# An antibody Fv against a PemK/MazF family toxin

## The starting interface

The starting design is an antibody Fv that sits across helices and neighbouring loops of its target, a type II toxin-antitoxin system PemK/MazF family toxin from Micromonosporaceae. All binding outcomes here are computed from predicted structures, and nothing is measured.

Target sequence: MRRGTVVGHALRDRRFVVVSCQAITDTGTVVVAEIADAVPSGARGMLAVPLTDADPVPGAVLSWRINYMAADRLGGQLGELSAETVERLDMALRATLDL

Starting design: VH: QVQLVQSGAEVKKPGASVKVSCKASGYNFRYSVISWVRQAPGQGLEWMGVIFPGLKANYAQKLQGRVTMTTDTSTSTAYMELRSLRSDDTAVYYCARHKGLIMDVWGQGTTVTVSS VL: DIQMTQSPSSLSASVGDRVTITCRASEDISDALSWYQQKPGKAPKLLIYAASSLQTGVPSRFSGSGSGTDFTLTISSLQPEDFATYYCQQDLKGTTFGQGTKLEIK

Binder residues are marked HC for the heavy chain or LC for the light chain, and are numbered sequentially along each chain. Unmarked residues belong to the target.

The heavy chain supplies the nonpolar contacts. HC Val33, HC Val50 and HC Phe52 gather around Met46, which HC Asn58 also touches. HC Phe52 reaches on to Met91 and Ala95, while HC Tyr31 lies against Met91 and Arg94. HC Trp47 rests on Gly42, HC Leu101 covers Ala43, Arg44 and Leu47, and HC Lys99 meets Asp98.

The light chain's contribution is polar. LC Asp91 forms a salt bridge and a backbone hydrogen bond with Arg44, and the backbone of LC Gly94 bonds to Ser41.

## Met46 and the Ser41 loop

The first mutant has glutamate in place of HC Val33 and arginine in place of LC Gly94, and binding is expected to decrease sharply relative to the start. No reliable pose emerges, so the fate of the contacts with Met46 and Ser41 is unknown. Burying a carboxylate against methionine is plausibly costly, but this pair cannot separate the effects of the mutations. The start remains the working design.

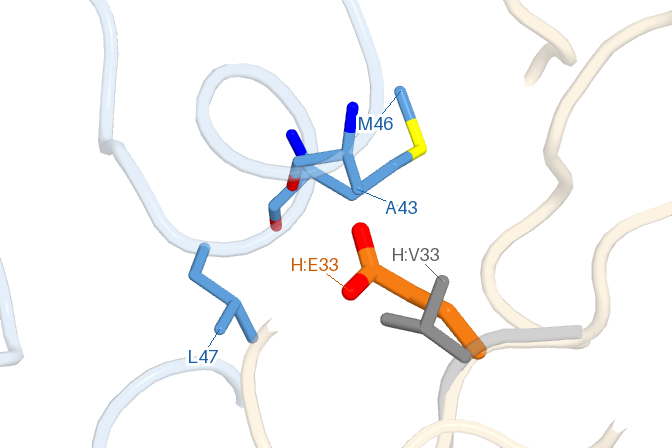
Glutamate in place of HC Val33, laid onto the earlier pose near Ala43, Met46 and Leu47, with the old side chain gray, the new one orange and target residues blue. Here and below, any dashes link polar atoms that lie close in one sampled model; only those that persist from model to model count as bonds in the text.

Putting glutamate in place of HC Asn58 and asparagine in place of LC Gly94 boosts predicted binding. Where HC Asn58 touches Met46, the glutamate lies against Ser41 and hydrogen-bonds to the backbone of Gly42. LC Asn94 keeps the backbone bond to Ser41 and adds side-chain bonds to Ser41 and the Gly42 backbone. Glycine leaves its backbone accessible, which probably suits these polar partners, although neither mutation can take sole credit. Both enter the working design.

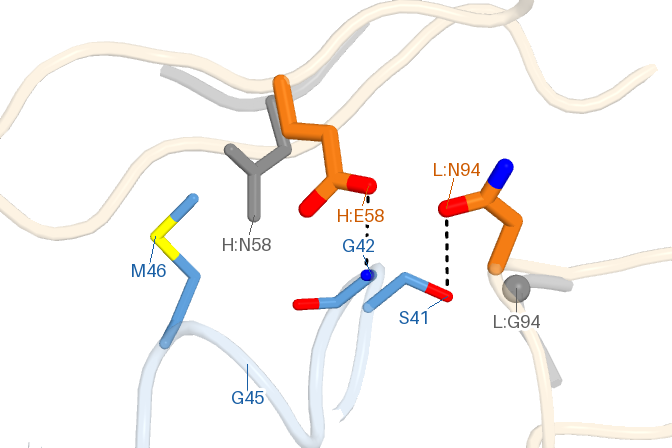
Glutamate in place of HC Asn58 and asparagine in place of LC Gly94, with Ser41, Gly42, Gly45 and Met46.

## The surfaces around Arg44 and Met91

The predicted affinity conferred by phenylalanine in place of HC Leu101 exceeds that of the working design. This CDR-H3 position keeps Arg44 and Leu47 as partners and exchanges Ala43 for Trp64. The larger, flat side chain seems to bridge from the helix to the tryptophan, offering aromatic packing that leucine cannot. The phenylalanine is carried forward.

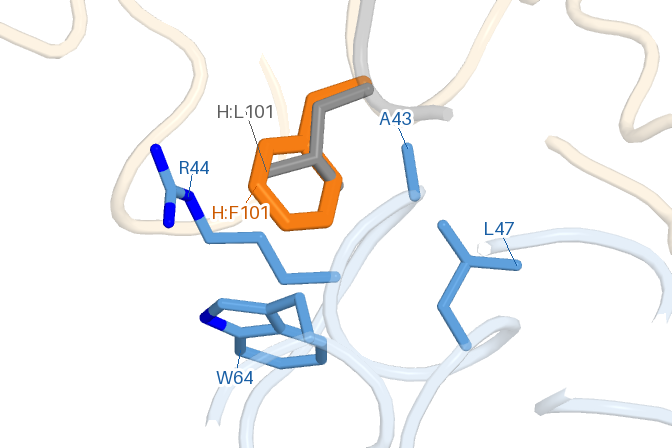
Phenylalanine in place of HC Leu101, with Ala43, Arg44, Leu47 and Trp64.

With valine in place of HC Tyr31 and leucine back in place of HC Phe101, the modelled association seems to deteriorate greatly. Valine still meets Met91 and Arg94, though it has less surface to offer. Leucine touches Ala43 and Arg44 but misses Leu47 and Trp64. HC Val33 also loses Leu47 and HC Leu55 loses Met91, while HC Phe52 picks up Ala92. Removing both rings probably loosens the packing, and neither mutation is kept.

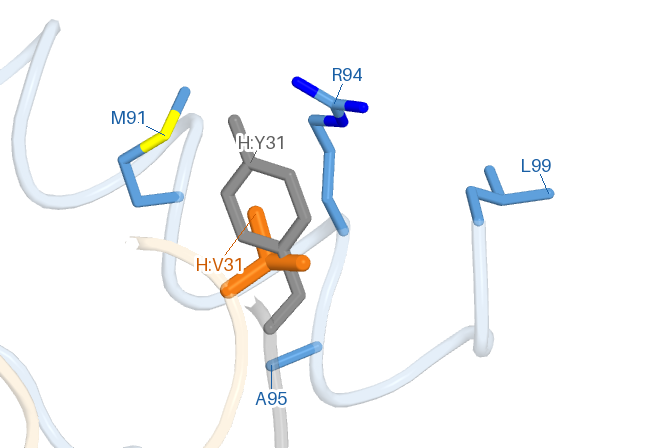
Valine in place of HC Tyr31, with Met91, Arg94, Ala95 and Leu99.

The binder bearing phenylalanine in place of LC Leu92 and arginine in place of LC Asn94 is predicted to perform like the working design. Leucine rests against Arg44, whereas phenylalanine only grazes it. Arginine retains the backbone bond to Ser41 but lacks asparagine's side-chain bonds, which thus appear dispensable in this setting. Tolerance of arginine here also points to HC Glu33 as the likelier problem in the first mutant, though the backgrounds differ. The working design is unchanged.

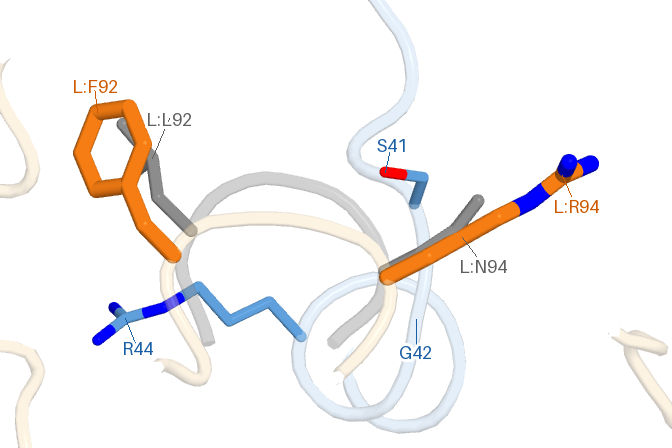
Arginine in place of LC Asn94 and phenylalanine in place of LC Leu92, with Ser41, Gly42 and Arg44.

## The rim and Asp98

Once proline is in place of HC Ala57 and glycine in place of HC Lys99, binding is expected to stay level. Proline, like alanine, only brushes Met46. Glycine gives up the salt bridge that lysine makes with Asp98 in the working design, while HC Val33 and HC His98 settle against Ala43. Either the bridge is worth little, as is common near solvent, or the new packing offsets it. Neither mutation is adopted.

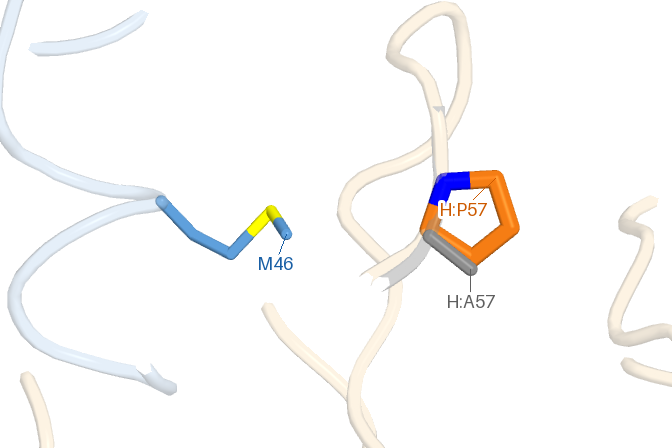
Proline in place of HC Ala57 in the double mutant, with Met46.

On its own, proline in place of HC Ala57 does not alter predicted binding. Its contact with Met46 stays marginal, so it is unlikely to be masking a large penalty from the loss of lysine in the preceding mutant. Alanine stays.

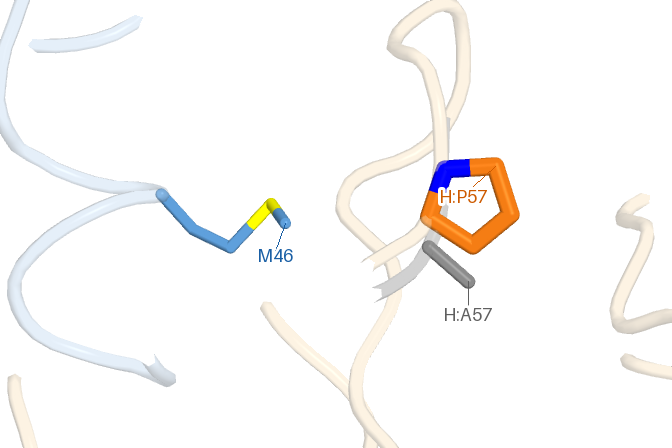
Proline in place of HC Ala57 as a single mutation, with Met46.

The computed affinity with aspartate in place of LC Ser30 about equals that of the working design. Neither residue makes lasting contact with the target from this CDR-L1 position, so the added charge has no evident partner. Serine is retained.

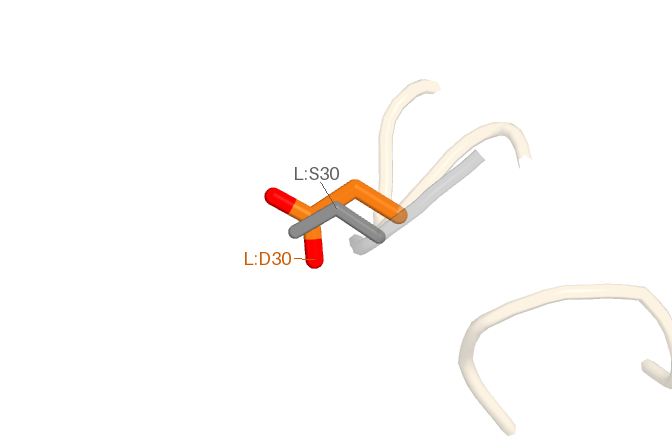
Aspartate in place of LC Ser30, with no target residue near enough to draw.

With glutamate in place of HC Asp104, the modelled association seems to hold. Neither acid engages the target steadily. Elsewhere HC Arg97 gains a salt bridge with Asp98, and HC Val50 and HC Phe101 reach Ala43, but these additions bring no clear advantage. The mutation is set aside.

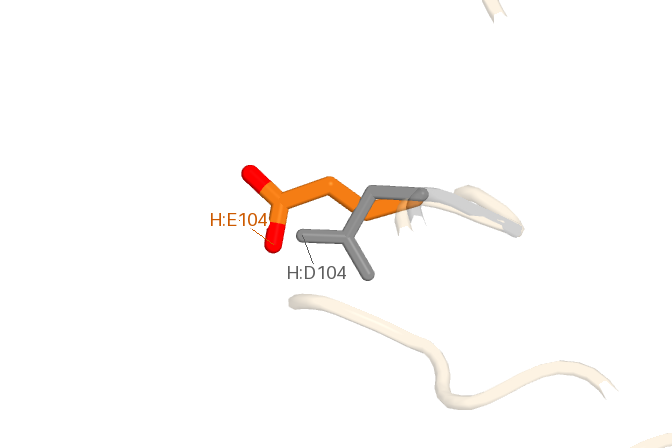
Glutamate in place of HC Asp104, with no target residue near enough to draw.

## CDR-H2 and its surroundings

The binder bearing isoleucine in place of HC Val50 performs like the working design in the predictions. Isoleucine keeps Gly42 and Met46 and extends to Ala43. HC Lys56 gains contact with Met46 and bonds to the backbones of Gly45 and Ala48, while HC Val33 loses Leu47. The site seems to have room for an extra carbon without rewarding it, and valine stays.

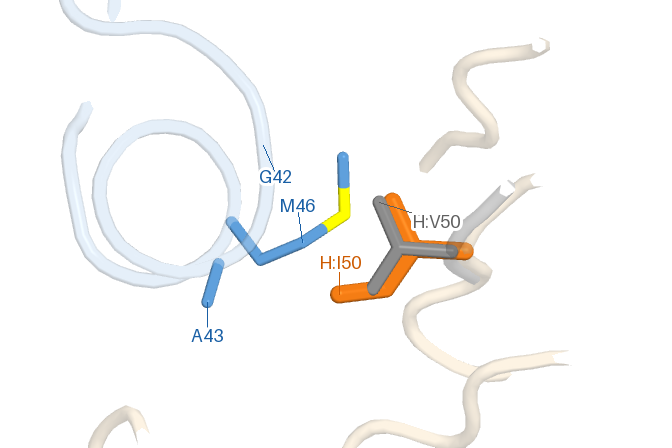
Isoleucine in place of HC Val50, with Gly42, Ala43 and Met46.

Once glutamate is in place of HC Tyr31 and glutamine in place of HC Phe52, binding is expected to fall far below that of the working design. Glutamate trades tyrosine's packing against Met91 and Arg94 for a salt bridge to Arg94. Glutamine merely skims Met46, where phenylalanine spans Met46, Met91 and Ala95. HC Leu55 also comes away from Arg88 and Met91, and HC Val33 from Leu47. An ion pair apparently cannot replace nonpolar cover over the methionines, though each mutation's share is unknown. Both are dropped.

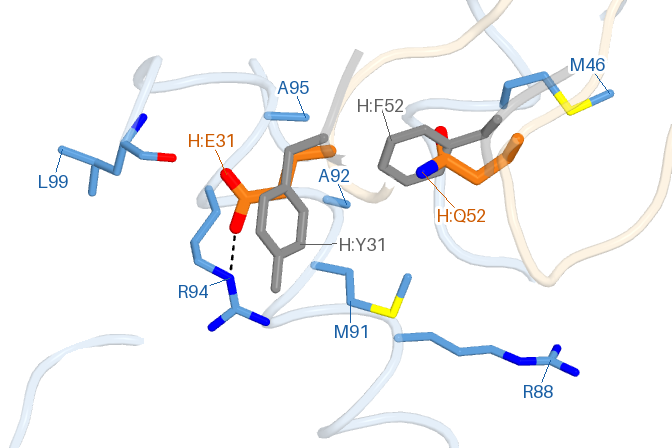
Glutamate in place of HC Tyr31 and glutamine in place of HC Phe52, with Met46, Arg88, Met91, Arg94 and Ala95 among the residues drawn.

Aspartate in place of HC Glu58 leaves predicted binding essentially unaltered. The shorter acid no longer lies against Ser41 but preserves the hydrogen bond to the Gly42 backbone, suggesting that either length serves this loop. The working design keeps glutamate.

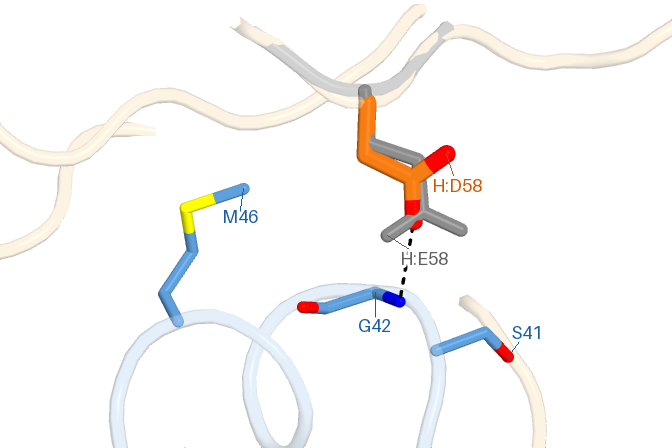
Aspartate in place of HC Glu58, with Ser41, Gly42 and Met46.

The predicted affinity conferred by glutamate in place of HC Asp104 together with aspartate in place of LC Ser30 roughly matches that of the working design. Both positions remain without stable target contacts. The bridge from HC Arg97 to Asp98 reappears, again without apparent benefit, and the pair is not adopted.

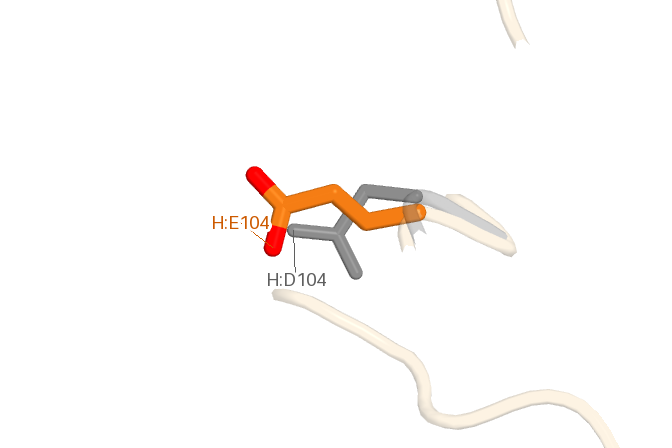
Glutamate in place of HC Asp104 in the double mutant, with no target residue close enough to show.

With phenylalanine in place of HC Pro53, the modelled association seems to deteriorate. Both residues make only glancing contact with Met91, and HC His98 gains contact with Ala43, so the contacts do not explain the decline. Proline may help shape the loop that presents HC Phe52, and it is retained.

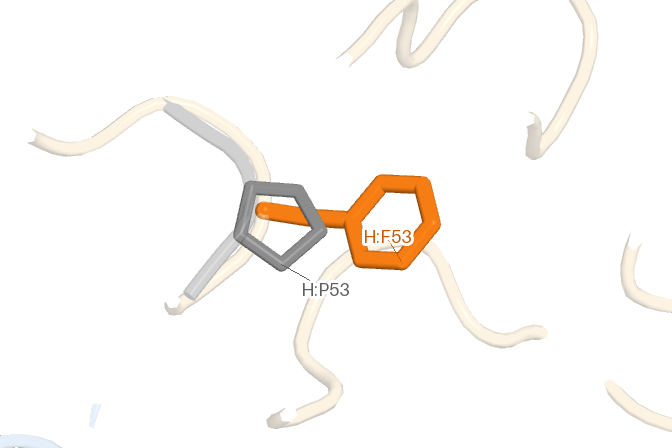
Phenylalanine in place of HC Pro53, with no target residue close enough to show.

## CDR-H3 and CDR-L3

The binder bearing glutamine in place of HC His98 is predicted to underperform the working design. Histidine scarcely reaches Ala43, whereas glutamine lies against it and bonds to its backbone. HC Phe52 and HC Lys56 gain contacts too, but HC Val33 loses Leu47, and both HC Val50 and LC Asn94 lose their hold on Gly42. The local gain may come at the price of a poorer overall fit. Histidine stays.

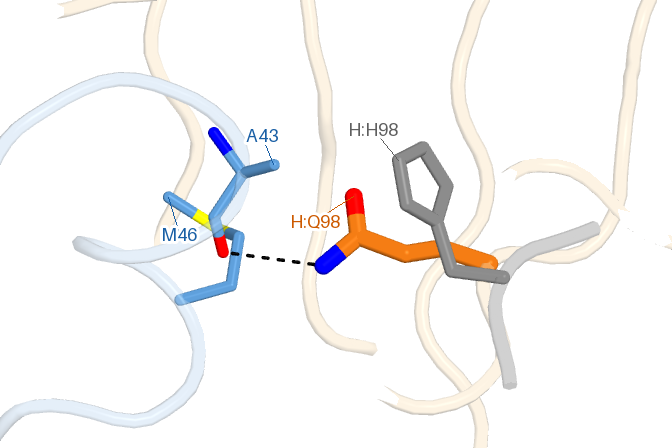
Glutamine in place of HC His98, with Ala43 and Met46.

When proline in place of HC Ala57 is combined with glutamate in place of HC Asp104, binding is expected to stay level. The first position still only brushes Met46, and the second still has no steady target partner. Neutral together as they are apart, the mutations are left out.

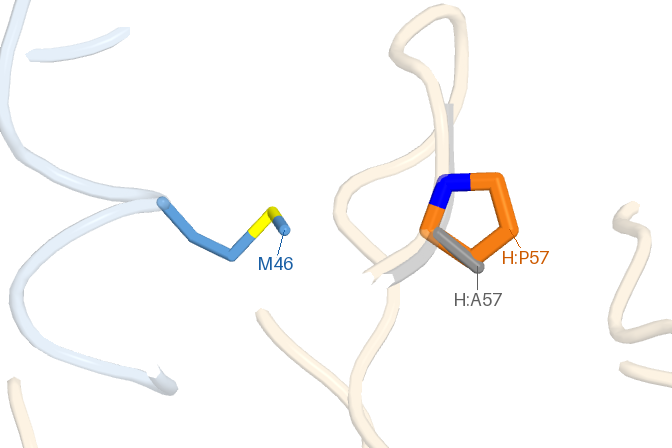
Proline in place of HC Ala57, shown beside Met46.

Tyrosine in place of LC Asp91 greatly reduces predicted binding. The salt bridge and backbone hydrogen bond to Arg44 give way to a faint touch. LC Asn94 also loses its bond to Gly42 and HC Val33 its contact with Leu47, and gains by HC Phe52 and HC Lys56 do not compensate. The bulky, neutral ring probably both deprives Arg44 of its countercharge and disturbs the seating of CDR-L3. Aspartate is retained.

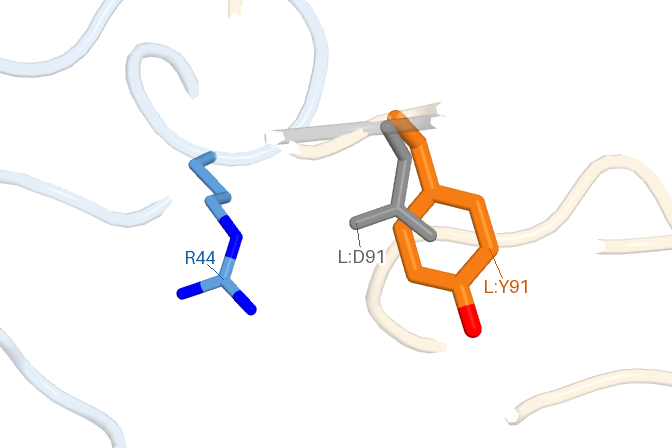
Tyrosine in place of LC Asp91, with Arg44.

## The interface as a whole

The best design carries glutamate in place of HC Asn58, phenylalanine in place of HC Leu101 and asparagine in place of LC Gly94. It is predicted to bind far better than the start, with moderate confidence in the modelled interface.

Final design: VH: QVQLVQSGAEVKKPGASVKVSCKASGYNFRYSVISWVRQAPGQGLEWMGVIFPGLKAEYAQKLQGRVTMTTDTSTSTAYMELRSLRSDDTAVYYCARHKGFIMDVWGQGTTVTVSS VL: DIQMTQSPSSLSASVGDRVTITCRASEDISDALSWYQQKPGKAPKLLIYAASSLQTGVPSRFSGSGSGTDFTLTISSLQPEDFATYYCQQDLKNTTFGQGTKLEIK

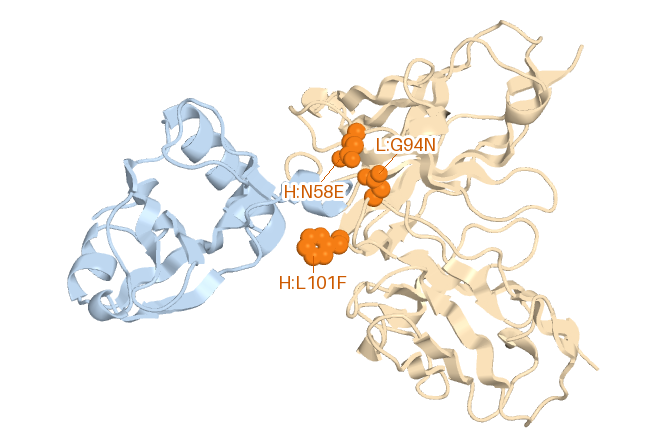
The whole final complex, with the target pale blue, the binder pale orange and the side chains that differ from the start as orange spheres.

The predictions favor an acid at LC 91 to pair with Arg44, and an aromatic ring at HC 101 to span Arg44, Leu47 and Trp64. Over Met46 and Met91 they favor broad nonpolar cover, from aromatics at HC 31 and HC 52 flanked by aliphatic residues at HC 33, HC 50 and HC 55, although the evidence for these aromatics comes from paired mutations. At Ser41 and Gly42 they favor hydrogen-bonding partners: either acid serves at HC 58, and LC 94 keeps its backbone bond with more than one kind of side chain.

The changes tried at the rim, including salt bridges gained or lost at Asp98, make little predicted difference. The predictions weigh against shrinking the aromatics, placing polar or charged groups over the methionines, swapping the acidic partner of Arg44 for a bulky neutral residue, and assuming that HC Pro53 and HC His98 are free to change because they hardly touch the target.